The surface this minibinder covers on its target, a bacterial TetR/AcrR family transcriptional regulator, centres on a short loop and the start of the helix that follows it. The patch is rich in arginine and offers exposed backbone groups for hydrogen bonding, with more positive charge on a neighbouring stretch of chain. The binder lays its first and third helices across it.

Target sequence: MGSSRGARRPRIDAATRERVTAAPNRSGTKGAATQTRLLDSALAVFGREGHAGFTVHAVVAESGVSLGSLYHHFGSFHGLASALYARCMADLLDALIARIEHARTARGGVTAVVEGYLAHAVENPIPMRFIYASSYATYLPEHAATIAAIKGPRLEVLGRFLHNHVEKGRIVVLPEPLYEMLIIGPVSEVCERWLAGDARYDLAIAGKYLPERIWRSIRAPHQTRLSSKPSHGP

Starting binder: MNDYNGNYTKQDVREFLADLRAEFEKYFAGEPEEFRAHGSSVLDSLEAQLAAARSPEEYVALMNKADAFISFFDRKAK

Structure prediction before any mutation:
């Protein structure tokens, strides 16, 4: 089924043409590998020790990469933490973008995003805990431009999907901030509580109810069934 | 709602209709049988029209018909 859909424009290749311009970085391969090792190590330290044990010394010990090299690549421990946050957010947003890549209906796309959020939290609990536990939010102003550069283009893709359906009258017109509040807010809250160990929350149960409830919260008002035939065919 | 005015190939429309059918089967499975049967019939008709289509103008027309179908499903009265 997926292979019969492994086709082209305008969906896959056009939307990701930066892939063609982003040829493998051979000149920075060792640096990129070191950065990845540091980020992976930082995430592993956080996953094992939580925020309290998330220190530069623990990351150096975990990675085997020198403190000097860490500062060379990230400028500071806060720079490393900011880069890790940006990576975790990019991975989440990319998962949501993948869920809408072939979505043609508003209902299909919105429910796929909610399902994708839940699936990502189940499959990536440590990255999601890092996002939620981010006392790093107190340091975001120092690195706001870097984080915005990662999030902005991805939010624009998701926003284009949303606003196309708003323009076509399938999703209600709302003040802009309320779209995220209504679509992501509920699923983000359930995931955060579940990851914090609150036994009252079960993401399988959430997956049965939240997609439809969220869709109904933003769908355009229904119309009376006056048309005998919605067909556009012959 | 006739917003599609691009230059589409036959394959582009085929992929669009395939995606739409998959979404219809997945996300509207809980609708009444008559609704689901009607939707499938419309999709069958669009696919048949595509098989006979030969021109870019026909491909644009099919995209607009499919879009109107989406608007019906997303806005159904219920």
């Amino acid at each position: 089924m997926g292979s019969s859909r492994g086709a082209r424009r305008p969906r896959i290749d056009a939307a990701t043409r930066e892939r063609v311009t982003a040829a493998p970085n051979r000149s920075g391969t060792k640096g990129a590998a070191t950065q990845t090792r540091l980020l992976d190590s930082a995430l592993a330290v956080f996953g094992r020790e939580g925020h309290a044990g998330f220190t530069v010394h623990a990351v150096v010990a975990e990675s085997g990469v020198s403190l000097g090299s860490l500062y060379h690549h990230f400028g500071s421990f806060h720079g490393l933490a900011s880069a890790l946050y940006a990576r975790c957010m990019a991975d989440l947003l990319d998962a949501l973008i993948a869920r809408i890549e072939h979505a043609r209906t508003a209902r299909g796309g919105v429910t796929a995003v909610v399902e994708g959020y839940l699936a990502h939290a189940v499959e990536n609990p440590i990255p999601m805990r890092f996002i939620y536990a981010s006392s790093y939010a107190t340091y975001l102003p120092e690195h706001a431009a870097t984080i915005a550069a990662i999030k902005g283009p991805r939010l624009e893709v998701l926003g284009r999907f949303l606003h196309n359906h708003v323009e076509k009258g399938r999703i209600v017109v709302l003040p802009e901030p309320l779209y995220e509040m209504l679509i992501i807010g509920p699923v983000s809250e359930v995931c955060e509580r579940w990851l914090a160990g609150d036994a009252r929350y079960d993401l399988a149960i959430a997956g049965k109810y939240l997609p439809e409830r969220i869709w109904r919260s933003i769908r355009a008002p229904h119309q009376t069934r006056l048309s005998s035939k919605p067909s556009h065919g012959p | 709602m006739n917003d599609y005015n691009g230059n589409y190939t036959k394959q582009d429309v085929r992929e669009f209709l395939a995606d739409l059918r998959a979404e219809f089967e997945k996300y509207f499975a809980g609708e009444p049988e008559e609704f689901r049967a009607h939707g499938s019939s419309v999709l069958d008709s669009l696919e048949a029209q595509l098989a006979a289509a030969r021109s870019p103008e026909e491909y644009v027309a099919l995209m607009n018909k499919a879009d109107a179908f989406i608007s019906f499903f997303d806005r159904k009265a219920k």

Every structure and binding effect here is computed by a prediction model, not measured. Each mutant is built on the running best and compared with it.

## Mutant 1: E31W

The binder's Glu31, in a loop after the first helix, forms a salt bridge with target Arg107. E31W is predicted to be a large regression from the running best. The model cannot place the mutant reliably, perhaps because a bulky, neutral ring cannot replace the charge pair.

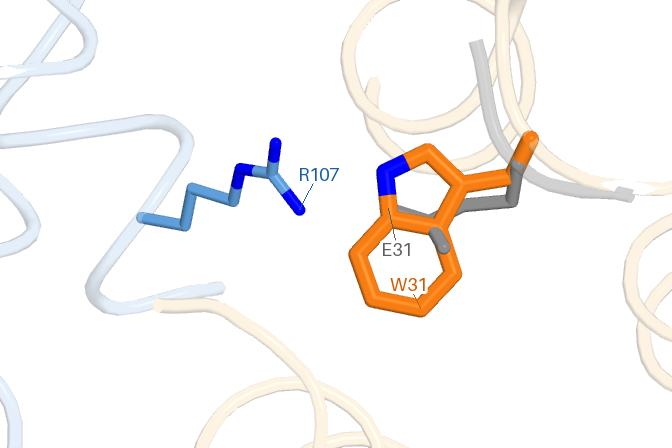
E31W beside target Arg107, with the old side chain gray, the new one orange and target residues blue. Here and below, any dashes link polar atoms that lie close in one sampled model; the text goes by what most predictions agree on, which may be fewer bonds.

## Mutant 2: F16V

Phe16, on the binder's first helix, rests against target Arg104. Introduced into this binder, F16V is a major setback for predicted binding. No convincing complex emerges. An aromatic ring can lie along an arginine, whereas valine is probably too short to reach, and it is also less suited to a helix.

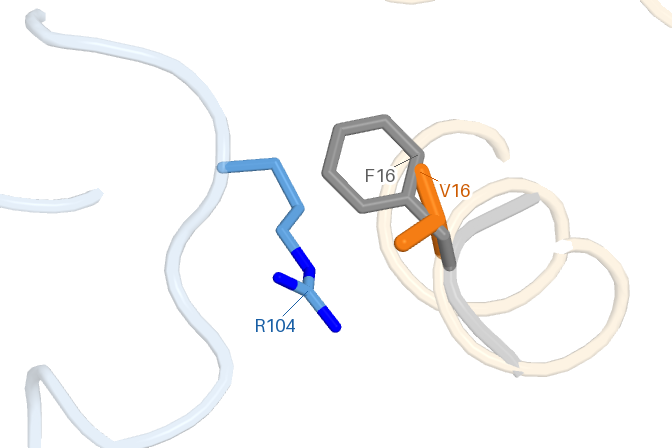
F16V beside target Arg104.

## Mutant 3: K78R

The binder's last residue, Lys78, only grazes target Arg219. With K78R, the binder is expected to bind about as before, so the change is not kept. Arg78 makes a backbone hydrogen bond with target Arg216, while the binder shifts and its Asp3 leaves target Lys168. A backbone bond needs no particular side chain, which may be why the swap matters little.

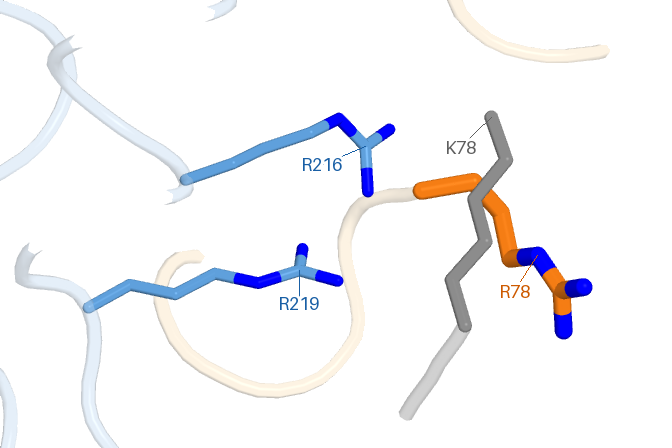
K78R with target Arg216 and Arg219.

## Mutant 4: E23D

Glu23, on the binder's first helix, touches target Ala103 and Arg104. It hydrogen-bonds to the target backbone at Arg104 and Thr105, and to the Thr105 side chain. E23D is a large predicted improvement on the running best and is carried forward.

Asp23 keeps those hydrogen bonds with a side chain one carbon shorter, and now sits against Thr105. Binder Leu20 also gains contact with target Arg104, and binder Phe28 with Thr105, although binder Asp3 loses target Lys168. The shorter acid plausibly draws the helix closer to the target loop, letting its neighbours pack.

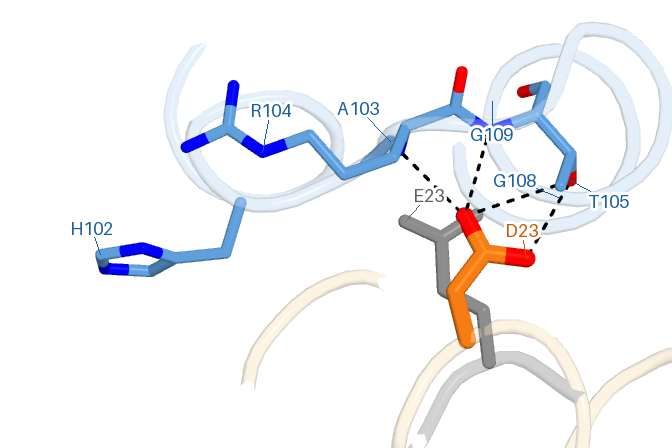
E23D among target His102, Ala103, Arg104 and Thr105.

## Mutant 5: D74R

Asp74, on the binder's third helix, nestles among target Thr105, Ala106, Arg170 and Trp215, hydrogen-bonding to the backbone of Ala106 and Arg107. In this binder, D74R is a severe setback for modelled binding, leaving no dependable pose. Backbone NH groups at the start of a helix welcome a carboxylate. Arginine cannot accept their hydrogen bonds and is probably repelled by the nearby arginines.

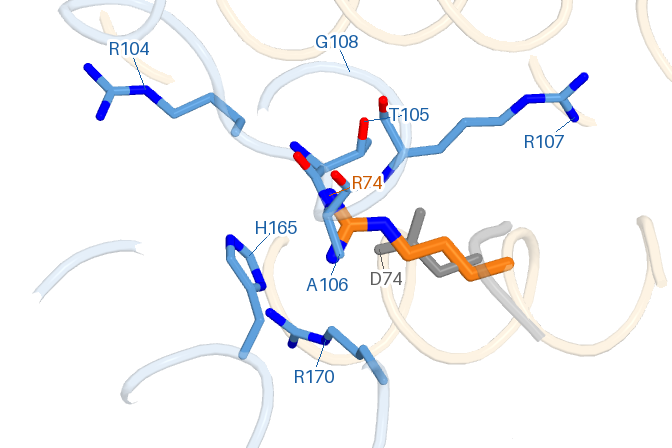
D74R with target Thr105, Ala106, Arg107 and Arg170.

## Mutant 6: K76T

Near the end of the binder's third helix, Lys76 touches and hydrogen-bonds to target His222. With K76T, the binder is predicted to bind more readily, and it becomes the running best.

Thr76 lies against target Arg225 and makes a backbone hydrogen bond with it. The pose shifts, bringing binder Phe72 onto target Lys229 and Pro230. Shedding a positive charge beside the target's basic tail may be what helps.

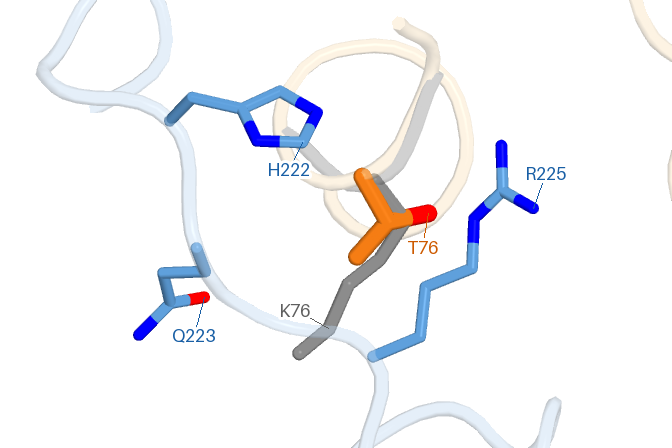
K76T with target His222, Gln223 and Arg225.

## Mutant 7: F73L and K78R

The binder's Phe73, on the third helix, just brushes target Thr105, while its Lys78 now makes backbone hydrogen bonds with target Arg216 and Arg219. Together, F73L and K78R are a computed improvement on the running best, and both are kept.

Leu73 still only brushes Thr105, Arg78 retains just the Arg216 bond, and binder Phe72 loses its contacts with the target's tail as the pose shifts. These contacts do not explain the gain. K78R alone is neutral in an earlier design, which hints at F73L, but neither change is isolated in this one.

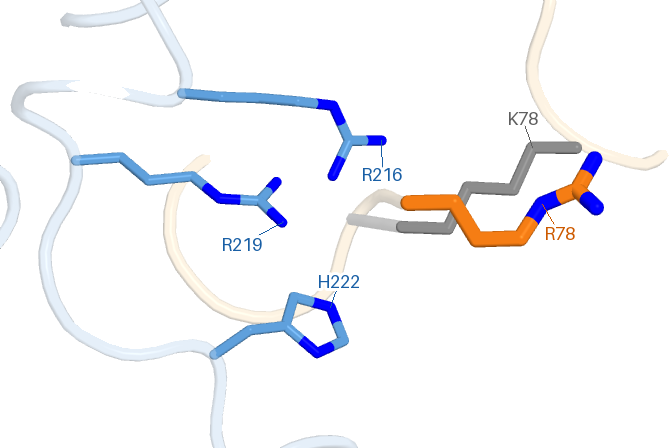
K78R with target Arg216, Arg219 and His222.

## Mutant 8: Y4D and E31L

Both positions lie in binder loops: Tyr4 skims target Lys168, and Glu31 pairs with target Arg107. Introduced together, Y4D and E31L are a large setback for predicted binding.

Neither new residue holds a lasting contact, and the shifted binder loses a backbone hydrogen bond between its Ala77 and target His222. The two changes cannot be separated, though losing the salt bridge would fit the E31W result too.

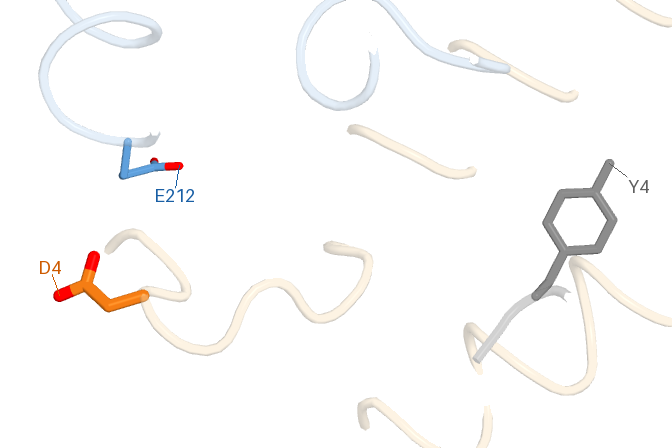
Y4D with target Glu212.

## Mutant 9: F16E

This change returns to binder Phe16 and its contact with target Arg104. Carrying F16E, the binder is expected to bind much as before, so phenylalanine stays. In a shifted pose, Glu16 lies along Arg104 and forms a salt bridge with it. Charge pairing seems to compensate for the lost ring, whereas valine offers neither.

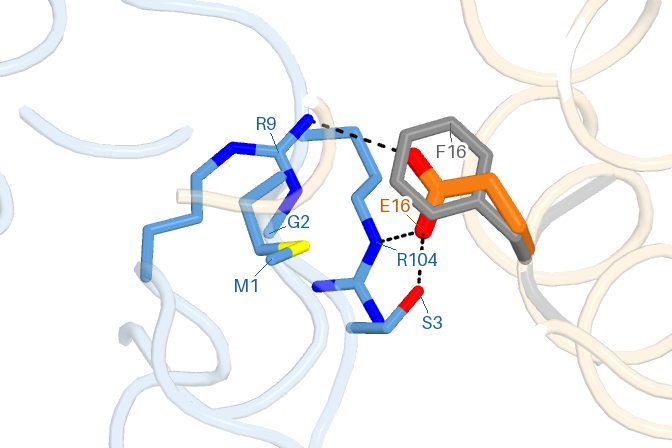
F16E with target Arg104, Arg9 and Met1 to Ser3.

## Mutant 10: I70N

Ile70, on the binder's third helix, fits against target Arg104, Thr105 and Arg170. I70N is modelled as a steep regression from the running best, with no trustworthy placement. Even a charged surface has greasy parts, such as arginine stems and threonine's methyl group, and polar asparagine is probably a poor partner for them.

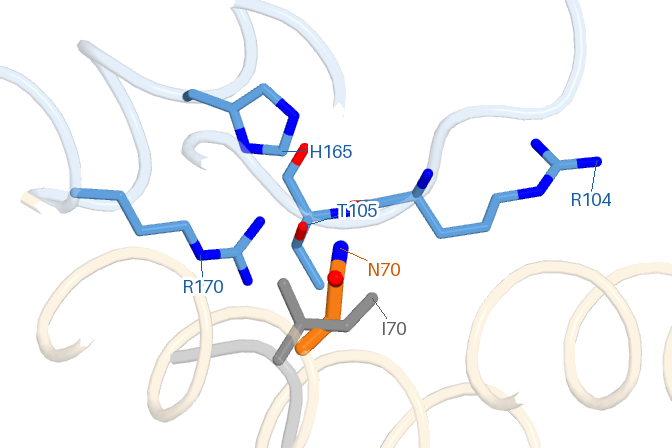
I70N with target Arg104, Thr105, His165 and Arg170.

## Mutant 11: D74I

The binder's Asp74 caps the target helix through the backbone of Ala106 and Arg107. Placed in this binder, D74I is a heavy setback for computed binding. No reliable complex results. Isoleucine adds no positive charge, so losing the carboxylate may be damaging enough without the repulsion suspected for arginine.

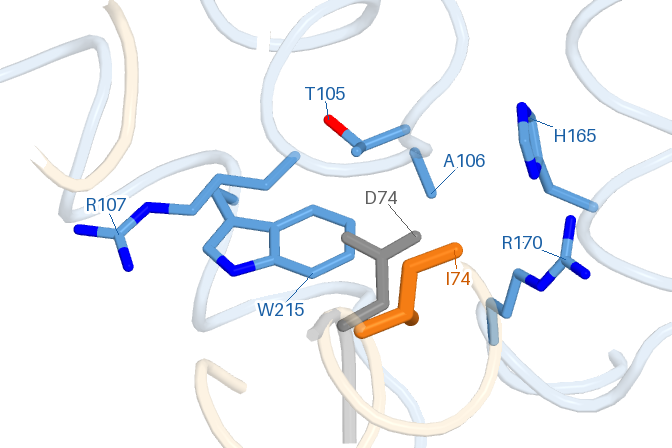
D74I with target Thr105, Ala106, Arg107, Arg170 and Trp215.

## Mutant 12: Y27N and D74Y

Tyr27, on the binder's first helix, covers target Gly108 and Thr111 and makes a backbone hydrogen bond with Arg107, close to the cap formed by binder Asp74. With Y27N and D74Y, the binder is predicted to bind far less readily.

It adopts a different pose, with Tyr74 against target Gly68, Tyr71 and His72 and Asn27 lacking a stable partner. The other Asp74 mutants suggest that losing the cap could suffice, leaving the effect of Y27N unknown.

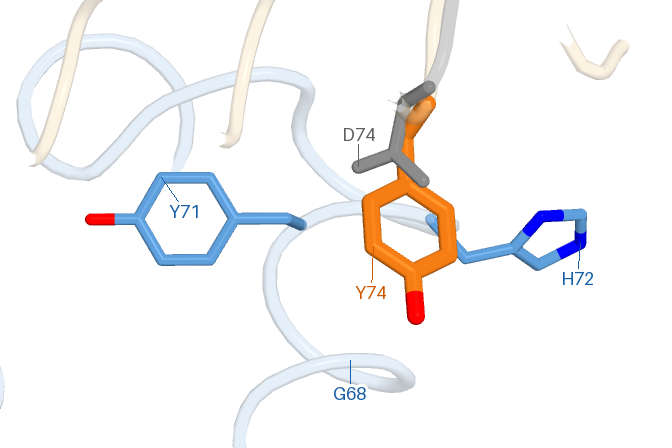
D74Y with target Gly68, Tyr71 and His72.

## Mutant 13: Y27H

Here binder Tyr27, lying over target Gly108 and Thr111, changes alone. Y27H gives essentially no predicted change from the running best, and tyrosine stays. Although the pose shifts, His27 keeps the Gly108 contact and the backbone bond with target Arg107, and it hydrogen-bonds to Thr111. Either flat ring apparently suits the space above the glycine.

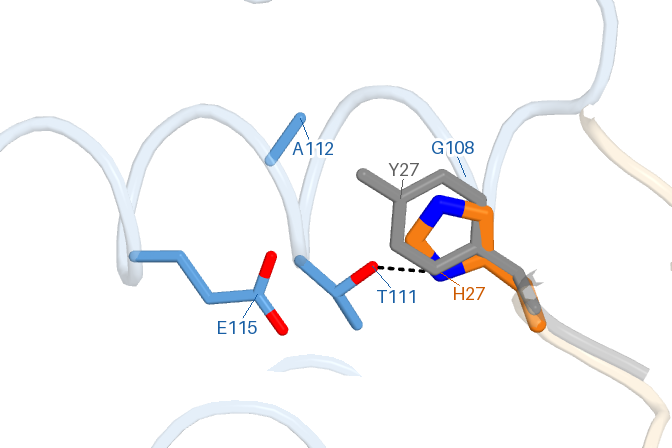
Y27H with target Gly108, Thr111, Ala112 and Glu115.

## Mutant 14: I70F and S71R

On the binder's third helix, Ile70 contacts target Arg104, Thr105 and Arg170, and its neighbour Ser71 hydrogen-bonds to that same Arg170. Introduced as a pair, I70F and S71R are a major setback for predicted binding.

The model finds no pose it can trust. Phenylalanine may be too bulky, and the new arginine may repel Arg170, but either or both could be responsible.

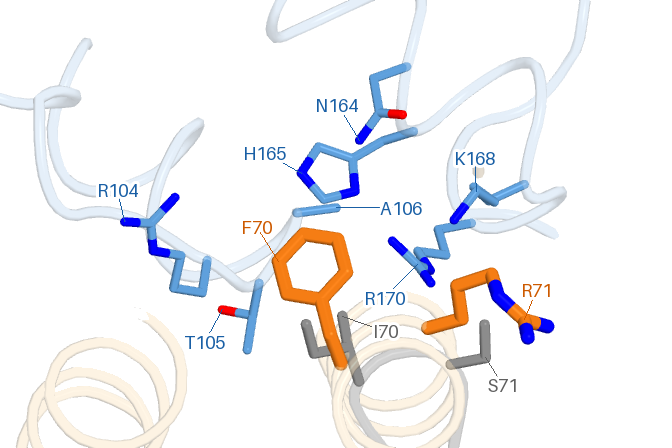
I70F and S71R with target Arg104, Thr105, Lys168 and Arg170.

## Mutant 15: D23P

The binder's Asp23 holds the target loop through hydrogen bonds to Arg104 and Thr105. With D23P, the binder is expected to bind much less readily, and its placement becomes uncertain. Proline's side chain cannot make those bonds and probably distorts the first helix as well.

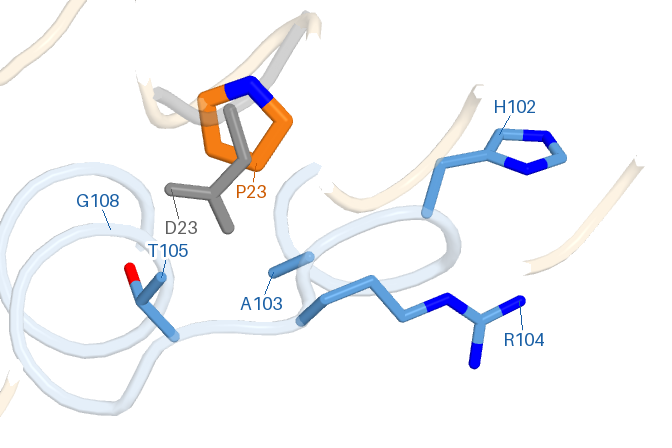
D23P with target His102, Ala103, Arg104 and Thr105.

## Mutant 16: N2D

Asn2, in the binder's opening loop, makes only glancing contact with target Lys168. N2D shows no real computed change from the running best and is not kept. Asp2 finds no steady partner, suggesting that extra negative charge does little unless it is held near a positive one.

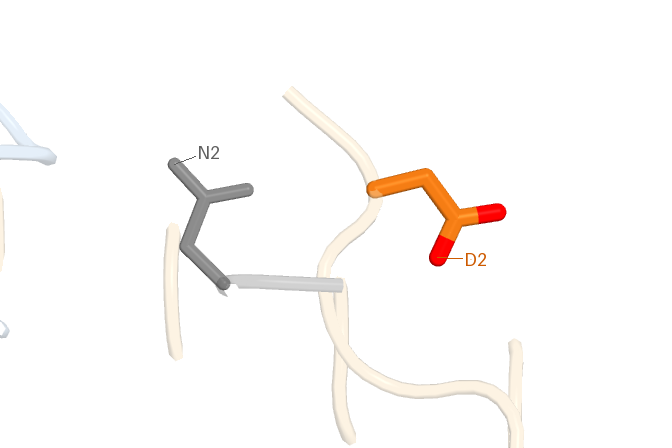
N2D, with no target residue close enough to be drawn.

## What this target wants

The best design overall is mutant 7, which carries E23D, F73L, K76T and K78R. Its interface is modelled with confidence, and its predicted binding is far better than that of the starting binder.

Final binder: MNDYNGNYTKQDVREFLADLRADFEKYFAGEPEEFRAHGSSVLDSLEAQLAAARSPEEYVALMNKADAFISFLDRTAR

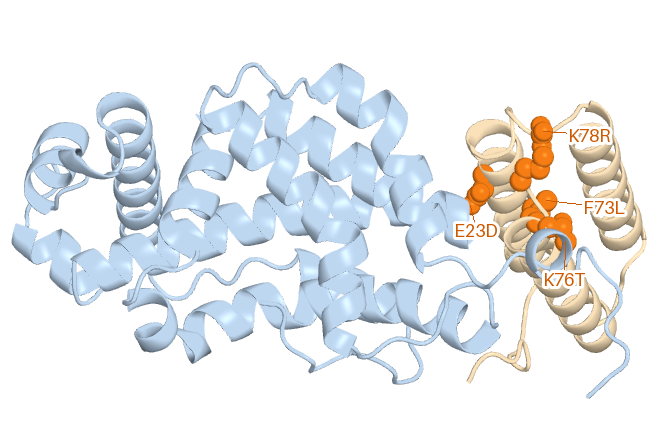
The final complex, with the target pale blue, the binder pale orange and side chains that differ from the start as orange spheres.

Above all, the predictions favor short acids that meet the target's exposed backbone: binder Asp23 at target Arg104 and Thr105, and binder Asp74 at target Ala106 and Arg107. They also favor a compact hydrophobic residue at binder position 70 and an acid at 31 to pair with target Arg107. The binder's Asp19 and Asp67 add further salt bridges, though neither is varied here.

Other binder positions allow some choice. Position 16 takes phenylalanine or glutamate, both of which reach target Arg104, and position 27 takes tyrosine or histidine. At the edge of the interface, threonine is preferred to lysine at 76. The changes to avoid, by these predictions, are replacing Asp74 or Glu31, putting proline at 23, shortening position 16 to valine, and trading Ile70 for a polar residue such as asparagine.